User: How does an antibody grip a surface where acidic side chains and exposed backbone lie among hydrophobic patches? The target is the thiosulfate sulfurtransferase GlpE from Proteus mirabilis.

Target sequence: MDSFQFLSVEQAYQFWVSQSAILVDVRDPQSYRLGHATGAFHLTNDTLNQFLQDADFDVPVMVMCYHGHSSQGAAQYLVNMGFETVYSINGGFEAWLREFPQAITSLQ

Starting antibody Fv: VH: QVQLVQSGAEVKKPGASVKVSCKASGYNFLFSNMHWVRQAPGQGLEWMGRIGVFEGKTKYAPRLQDRVTMTRDTSTSTVYMELSSLRSEDTAVYYCARGRYNDGSKIYWGQGTTVTVSS VL: DVVMTQSPLSLPVTLGQPASISCKSSQSLLLPDGKTRLNWFQQRPGQSPRRLIYEASNRDSGVPDRFSGSGSGTDFTLKISRVEAEDVGVYYCMQSLQLPLTFGQGTRLEIK

The predicted pose of the binder on its target:
Amino acid sequence: MDSFQFLSVEQAYQFWVSQSAILVDVRDPQSYRLGHATGAFHLTNDTLNQFLQDADFDVPVMVMCYHGHSSQGAAQYLVNMGFETVYSINGGFEAWLREFPQAITSLQ
Amino acid sequence: QVQLVQSGAEVKKPGASVKVSCKASGYNFLFSNMHWVRQAPGQGLEWMGRIGVFEGKTKYAPRLQDRVTMTRDTSTSTVYMELSSLRSEDTAVYYCARGRYNDGSKIYWGQGTTVTVSS
Amino acid sequence: DVVMTQSPLSLPVTLGQPASISCKSSQSLLLPDGKTRLNWFQQRPGQSPRRLIYEASNRDSGVPDRFSGSGSGTDFTLKISRVEAEDVGVYYCMQSLQLPLTFGQGTRLEIK
Repeated sequence: MDSFQFLSVEQAYQFWVSQSAILVDVRDPQSYRLGHATGAFHLTNDTLNQFLQDADFDVPVMVMCYHGHSSQGAAQYLVNMGFETVYSINGGFEAWLREFPQAITSLQ
Repeated sequence: QVQLVQSGAEVKKPGASVKVSCKASGYNFLFSNMHWVRQAPGQGLEWMGRIGVFEGKTKYAPRLQDRVTMTRDTSTSTVYMELSSLRSEDTAVYYCARGRYNDGSKIYWGQGTTVTVSS
Repeated sequence: DVVMTQSPLSLPVTLGQPASISCKSSQSLLLPDGKTRLNWFQQRPGQSPRRLIYEASNRDSGVPDRFSGSGSGTDFTLKISRVEAEDVGVYYCMQSLQLPLTFGQGTRLEIK
């Protein structure tokens, strides 16, 4: 019925630069700590309820996984929860790391 | 088949409140937001607000924020819009609408509810 | 709020002739996804509104191909290539960039 949309990693970066979308990372904790797009909210089972309470459902959400595949399921889930605009990022963190290494944070 | 069926016409006096219902069927009620739009006689469309059905989160047009309340009842698949402290300029047809405004997802509209505010 | 301004407000048209409606926004409606947050609605007499165009130029499902949208930034146009009797009604542009959602004043299309 309602569906998520796709973004290129370059389009995601433009949203990130302009601070006009929420970036969530759905990768496992070890991958996130090793490196993630700066400012990305780590969306896990433990953080999901807080995210749903705090997020502005009218602000676009971009969902990042490692390669752009598992983010599609998470994106669809957020659409079903009532978010107006949700994207899955093609190429995921792998593409972000390759193209925008300056926009990466490590918690190690 | 997606349907939005609104409650019937209402006549109210200034200062009263009105509560319009919008009963949804034919889709997963929790997975879609509901908007309210009104239209005064001979006038254009005015967005009033929306309710996120899953969490009950609301956003209202700033002009109406102090007087409008939107709620939902998930057990009956019904959304409500209540407008208080009614004035003659609140005379309008009130529509509920289901869908997304930022993609090609189909938008479904209720049939409209006429609210008349007169002394 | 984003102000939406339509012209003309009244548009008499001969059956079978083209029609054009202009809409201007007080700020750019373009986002980094390359899409423009501009919609067109039709309201036939006595009916609920119906979306015709989303993202400035995409026809909604079931909308005849005689309807087309164009424009960029702040200037947008809805065209009807060949007006039919069923096209009588009021047409609204709406921006969906930010809340509150805001509509143009409406353009009343009539057959002369």

Reply: It has to cover the nonpolar patches while giving polar groups partners in place of water. Initially, the heavy-chain loops meet target Asp2, Asp56, Asp58 and the stretch from Val79 to Glu84, while the light-chain contacts cluster around target Phe15 and Tyr87. Numbering is sequential along each chain. Every structure here, and every gain, loss or neutral effect, is computed rather than measured.

User: What does heavy-chain Glu55Ala do?

Reply: Predicted affinity rises, and this mutant becomes the working design. The CDR-H2 glutamate only grazes target Leu52, and alanine makes no lasting contact. The benefit may come from removing a poorly partnered negative charge near an acidic, partly hydrophobic surface.

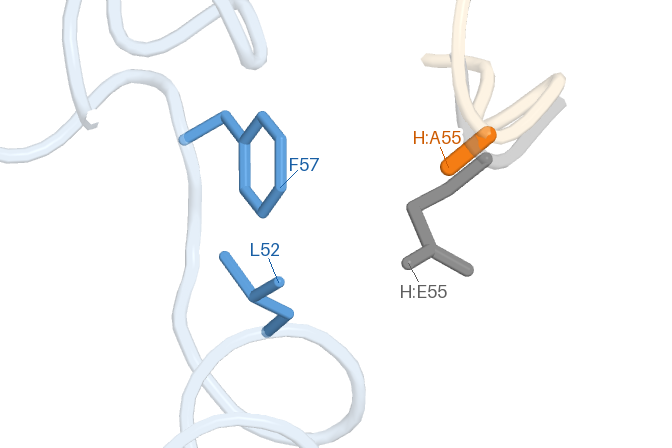
Heavy-chain Glu55Ala near target Leu52 and Phe57, with the old side chain gray, the new one orange and target residues blue. Each close-up shows one of several predicted models, with close polar atoms joined by dashes; the discussion ignores those that don't recur across predictions.

User: And heavy-chain Leu30Thr/Phe31Glu/Arg100Leu?

Reply: Predicted affinity falls sharply, so the working design stands. In CDR-H3, Arg100 lies against target Asp2 and Glu84 and hydrogen-bonds to the backbone of Phe83 and Glu84; leucine keeps none of this. Heavy-chain position 31 leaves target Asn80 and Met81 for Met1, while position 30 stays peripheral. Losing arginine is a plausible cause, though not isolated.

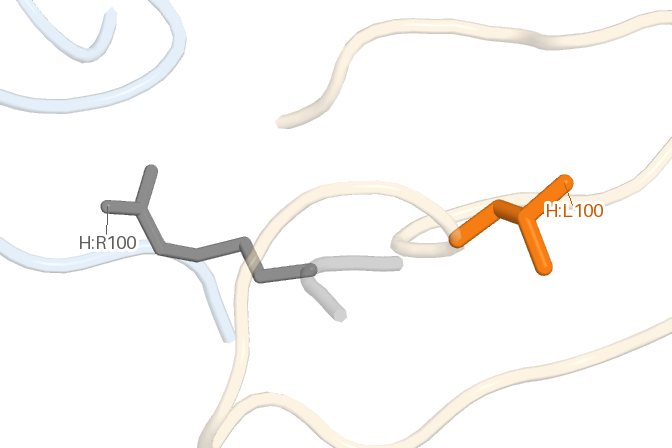
Heavy-chain Arg100Leu, with the old binder laid onto the new pose.

User: What about heavy-chain Gly99His/Asn102Thr/Asp103Tyr?

Reply: This is expected to reduce affinity slightly and is not kept. Heavy-chain position 99 stays out of contact, but its two partners, previously marginal, engage: Thr102 hydrogen-bonds to target Glu84 and Thr85, and Tyr103 rests against target Gln5 and Thr85. Losing the salt bridge between heavy-chain Arg98 and target Asp2 may help offset those gains.

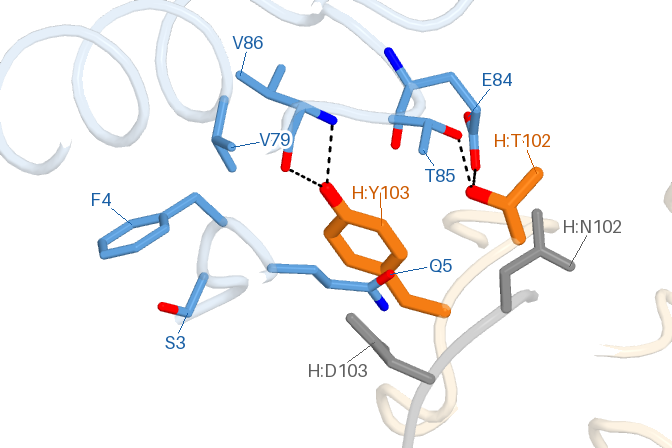
Heavy-chain Asn102Thr/Asp103Tyr with target Gln5, Glu84, Thr85 and Val86.

User: How does heavy-chain Phe54Arg with light-chain Pro32Leu/Leu99Tyr fare?

Reply: It is predicted to be deleterious and is set aside. Heavy-chain Arg54 keeps the contact with target Met81 and adds a bond to the Asn80 backbone. Light-chain Leu32 retains target Phe15 but loses Gln14, while light-chain Tyr99 adds a hydrogen bond to target Glu84. Elsewhere, heavy-chain Arg50 loses its salt bridge to target Asp58, possibly outweighing the additions.

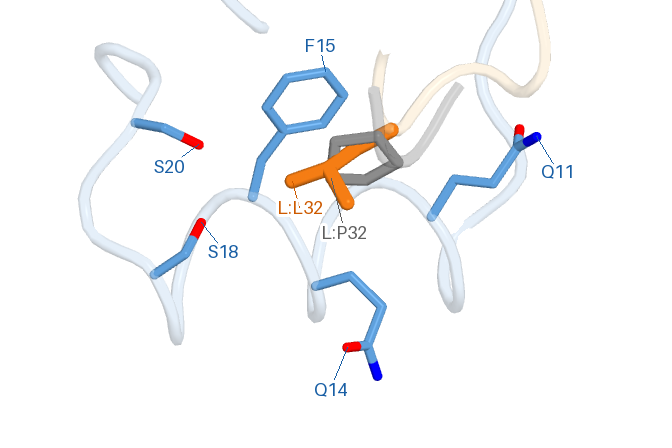
Light-chain Pro32Leu beside target Gln14, Phe15 and Ser18.

User: And heavy-chain Phe31His/Phe54Leu with light-chain Arg37Phe?

Reply: Predicted affinity falls steeply, and the mutant is dropped. It removes two phenyl rings that touch target Met81, plus the hydrogen bond from light-chain Arg37 to target Tyr87. The modelled complex is too uncertain to show what the new side chains do.

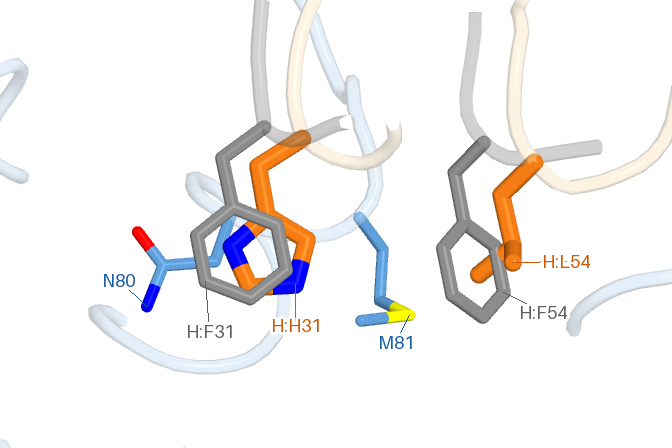
Heavy-chain Phe31His/Phe54Leu with target Asn80 and Met81.

User: What happens with heavy-chain Phe31Asn/Asn102Gln and light-chain Lys35Asn?

Reply: These are expected to reduce affinity, so none is retained. Heavy-chain Gln102 gains hydrogen bonds to target Glu84 and Thr85. However, heavy-chain Asn31 keeps target Asn80 without Met81, and the shorter light-chain Asn35 loses lysine's bond to target Gln5. Their separate effects cannot be untangled.

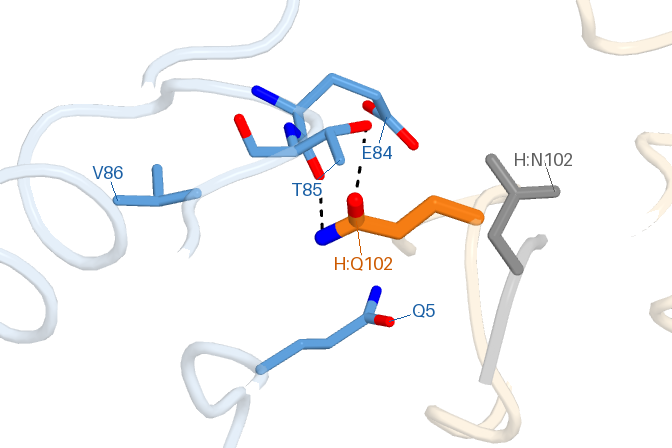
Heavy-chain Asn102Gln with target Gln5, Glu84, Thr85 and Val86.

User: And heavy-chain Leu30Ala/Phe31His/Arg100Ile?

Reply: Predicted affinity falls, leaving the working design unchanged. Heavy-chain His31 bonds to the target backbone at Asn80 and Gly82, and heavy-chain Ala30 only skims the surface. Isoleucine loses all of arginine's contacts, and the antibody shifts on the target, suggesting that heavy-chain Arg100 may help position it.

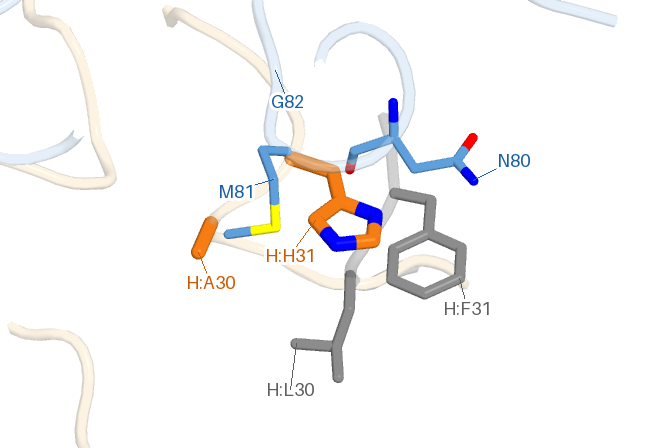
Heavy-chain Leu30Ala/Phe31His near target Asn80, Met81 and Gly82.

User: What about heavy-chain Phe31Glu/Phe54Lys/Ala55Val?

Reply: Predicted affinity rises greatly, and all three replacements enter the working design. Heavy-chain Val55 reaches target Phe57, a nonpolar contact that alanine lacked. Heavy-chain Glu31 keeps target Asn80 but gives up Met81, which heavy-chain Lys54 still touches. Elsewhere, heavy-chain Tyr101 gains a hydrogen bond to target Asp58. Valine's fit is an appealing explanation, but the credit belongs to the combination.

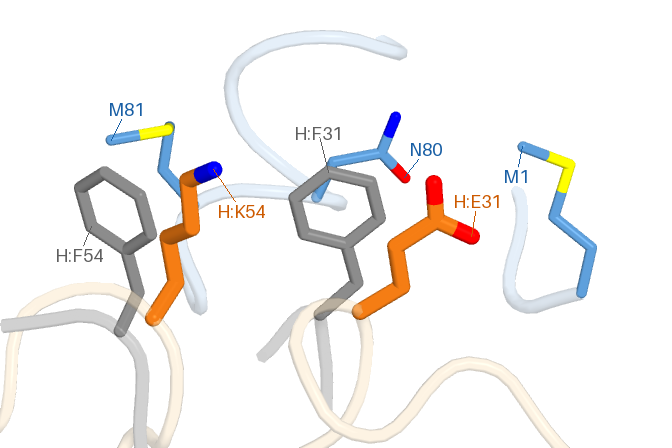
Heavy-chain Phe31Glu/Phe54Lys with target Met1, Asn80 and Met81.

User: How does heavy-chain Arg50Asn/Arg98Lys/Arg100Ile compare?

Reply: It is predicted to be deleterious and is discarded. Heavy-chain Asn50 cannot form arginine's salt bridge with target Asp58, and heavy-chain Ile100 lets go of target Asp2, Phe83 and Glu84. Position 98 remains marginal. Removing two positive charges probably suits this acidic surface poorly.

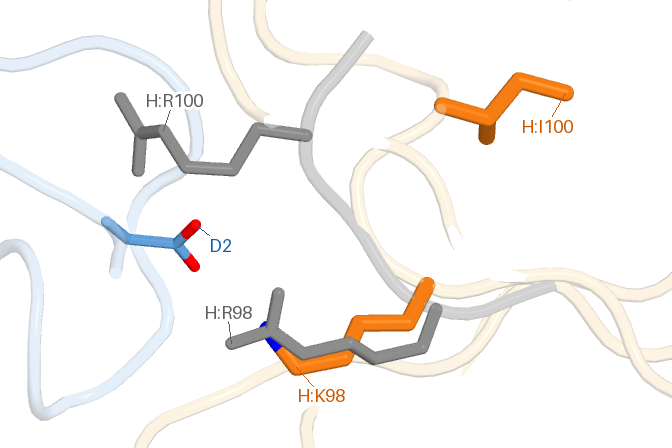
Heavy-chain Arg98Lys/Arg100Ile near target Asp2, with the old binder laid onto the new pose.

User: And light-chain Leu99Phe alone?

Reply: Predicted affinity falls, so leucine stays. Either residue in CDR-L3 lies against target Asp58, but with phenylalanine that aspartate loses its salt bridge to heavy-chain Lys59 and its hydrogen bond to heavy-chain Tyr101. The larger ring may disturb these neighboring polar contacts.

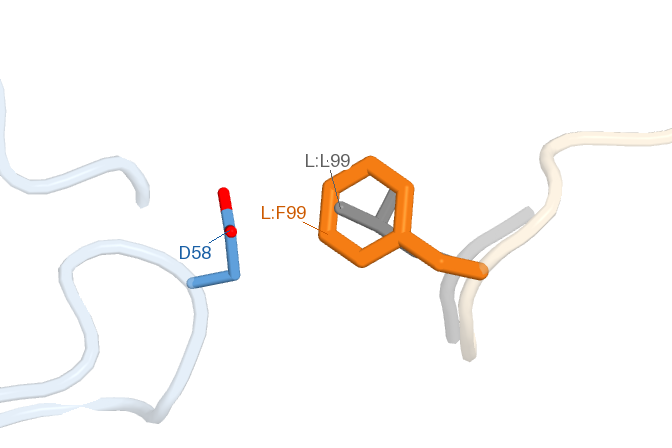
Light-chain Leu99Phe beside target Asp58.

User: What does heavy-chain Ser32Lys/Asn33Arg with light-chain Pro32Gln do?

Reply: It is expected to reduce affinity and is not adopted. Heavy-chain Lys32 gains a salt bridge to target Asp2, and heavy-chain Arg33 trades the target Gly82 backbone for bridges to Asp58 and Glu84. Light-chain Gln32 adds bonds to target Ser18 and Ser20. Yet heavy-chain Val55 leaves target Phe57, so extra charge pairs apparently do not compensate for a disturbed fit.

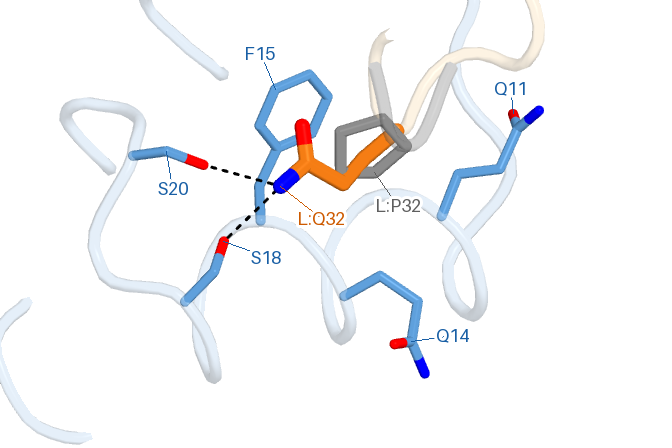
Light-chain Pro32Gln with target Gln14, Phe15, Ser18 and Ser20.

User: And heavy-chain Asn102Ser?

Reply: This is expected to enhance affinity slightly, and it joins the working design. Asparagine already bonds to target Thr85 and, through its own backbone, to Glu84. Serine preserves those links and adds hydrogen bonds to the side chain and backbone of target Glu84. Its compact hydroxyl may fit this spot more closely.

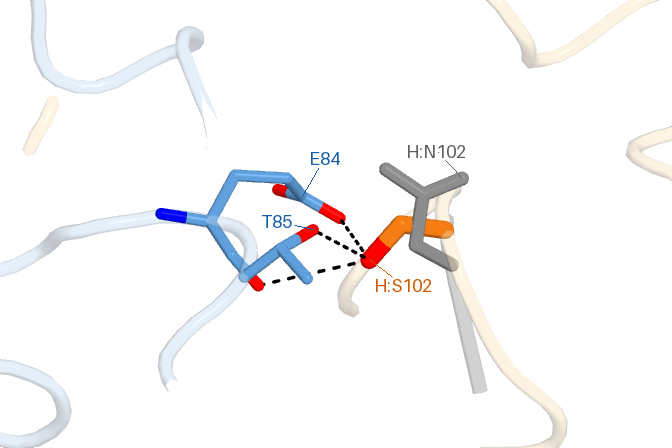
Heavy-chain Asn102Ser beside target Glu84 and Thr85.

User: What about heavy-chain Tyr101Arg?

Reply: It is predicted to be neutral, and tyrosine remains. Arginine replaces the hydrogen bond to target Asp58 with a salt bridge and a bond to its backbone, while still lying against Glu84. Neighboring heavy-chain Ser102 loses bonds to target Glu84, which may cancel any gain.

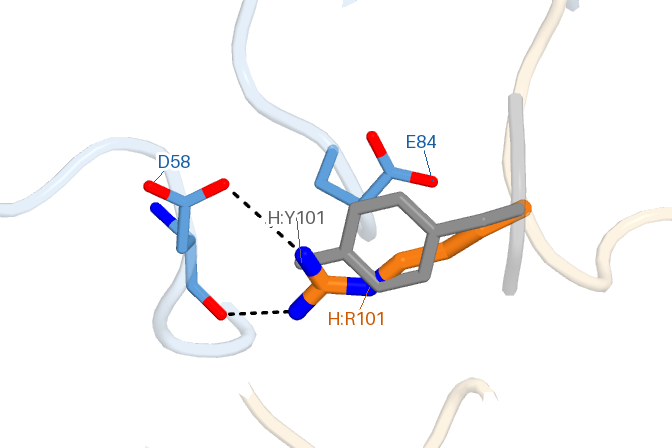
Heavy-chain Tyr101Arg with target Asp58 and Glu84.

User: How does light-chain Asp33Ile fare?

Reply: Predicted affinity falls, so aspartate is retained. Isoleucine in CDR-L1 touches target Leu7, Gln11, Phe15 and Tyr87, but the hydrogen bonds to Gln11 and Tyr87 disappear. Light-chain Arg37 also loses its bond to target Tyr87. These polar links seem worth more than broader nonpolar contact.

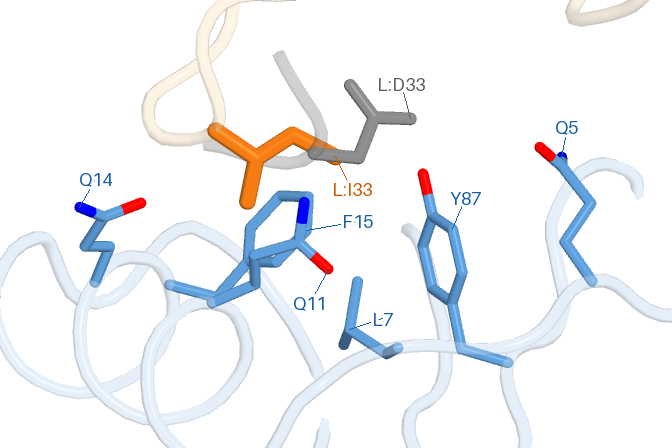
Light-chain Asp33Ile among target Leu7, Gln11, Phe15 and Tyr87.

User: And light-chain Pro32Ile?

Reply: Predicted affinity is essentially unchanged, and proline stays. Both rest against target Gln14 and Phe15 on a helix. Isoleucine also reaches target Gln11, but light-chain Asp33 loses contact with target Phe15, and light-chain Arg37 switches from target Tyr87 to Thr85. The exchange appears even.

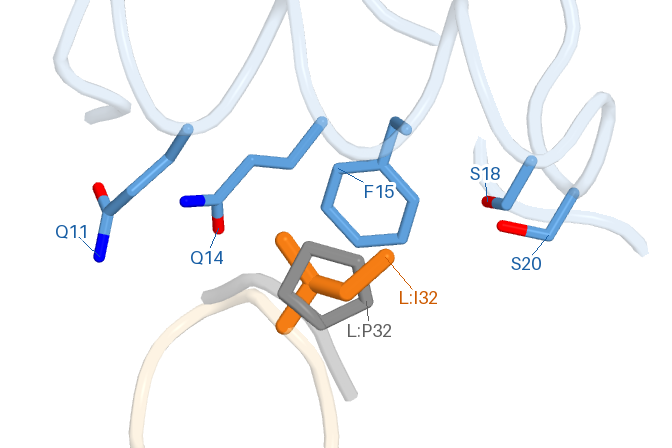
Light-chain Pro32Ile near target Gln11, Gln14 and Phe15.

User: What happens with heavy-chain Tyr101Leu?

Reply: The replacement is predicted to be deleterious and is left out. Leucine cannot hydrogen-bond to target Asp58 and only brushes Glu84, while heavy-chain Ser102 loses its bond to target Thr85. Since arginine is tolerated, this position probably needs a long side chain ending in a hydrogen-bond donor.

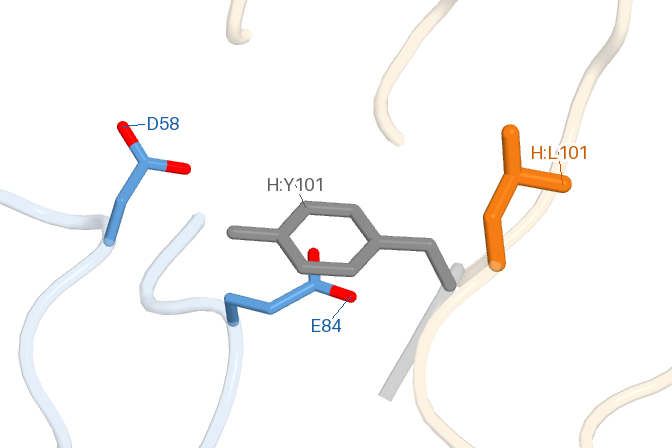
Heavy-chain Tyr101Leu with target Asp58 and Glu84.

User: And light-chain Leu31Arg/Asp60Ala/Leu99Phe?

Reply: This is expected to reduce affinity greatly and is not kept. Light-chain Arg31 maintains contact with target Phe15 and adds a bond to Thr85, while position 60 has no stable contact either way. Light-chain Phe99 touches target Asp58 and Glu84, and heavy-chain Tyr101 loses its bonds to both. Phenylalanine is unfavorable alone, so it probably contributes, though the others may deepen the loss.

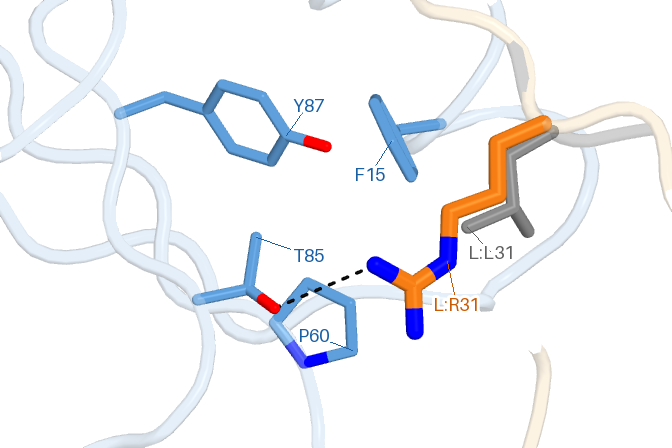
Light-chain Leu31Arg with target Phe15, Pro60, Thr85 and Tyr87.

User: What about heavy-chain Lys54Arg?

Reply: It is predicted to be neutral, so lysine stays. Both long, basic side chains lie against target Met81. Arginine adds a hydrogen bond to the target Asn80 backbone, which may merely replace a bond to water.

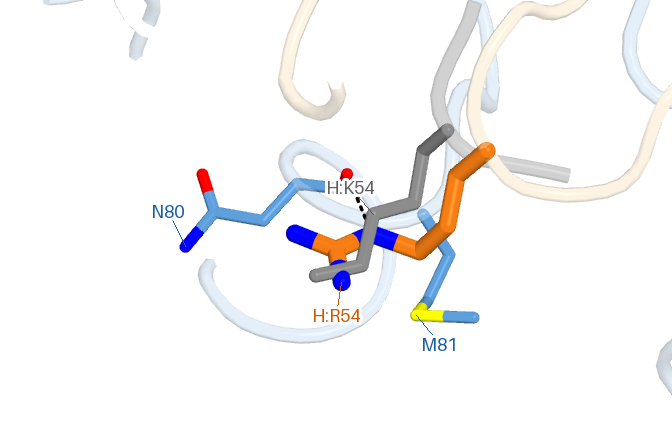
Heavy-chain Lys54Arg beside target Asn80 and Met81.

User: Which design comes out best overall?

Reply: The one carrying heavy-chain Phe31Glu/Phe54Lys/Glu55Val/Asn102Ser, with the light-chain sequence unchanged. Its predicted affinity is far above that of the start, and its interface is modelled with confidence.

Final design: VH: QVQLVQSGAEVKKPGASVKVSCKASGYNFLESNMHWVRQAPGQGLEWMGRIGVKVGKTKYAPRLQDRVTMTRDTSTSTVYMELSSLRSEDTAVYYCARGRYSDGSKIYWGQGTTVTVSS VL: DVVMTQSPLSLPVTLGQPASISCKSSQSLLLPDGKTRLNWFQQRPGQSPRRLIYEASNRDSGVPDRFSGSGSGTDFTLKISRVEAEDVGVYYCMQSLQLPLTFGQGTRLEIK

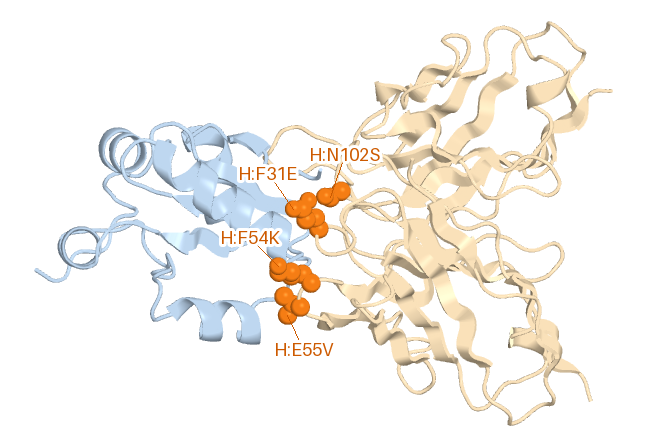
The whole final complex, with the target pale blue, the binder pale orange and side chains that differ from the start as orange spheres.

User: So what does this target want from a binder?

Reply: The predictions favor well-placed positive charges and hydrogen-bond donors. Heavy-chain Arg50 and Lys59 pair with the target's Asp56 and Asp58 patch, while heavy-chain Asn33, Lys57 and Arg100 hold exposed target backbone. Heavy-chain position 101 suits tyrosine or arginine reaching target Asp58, and position 102 slightly prefers serine to asparagine beside target Glu84 and Thr85.

Around target Phe57 and Met81, the favored heavy-chain combination is valine at 55, lysine or arginine at 54, and glutamate at 31. Light-chain Leu31 and a nonpolar proline or isoleucine at 32 cover target Phe15, while light-chain Asp33 and Arg37 give target Tyr87 polar partners.

The predictions argue against glutamate at heavy-chain 55, leucine at heavy-chain 101, isoleucine at light-chain 33 and aromatic rings at light-chain 99. Aliphatic replacements for heavy-chain Arg100 also fare poorly, although they appear only in combinations. New contacts tend not to pay when they displace existing hydrogen bonds around target Asp58, Glu84 and Tyr87.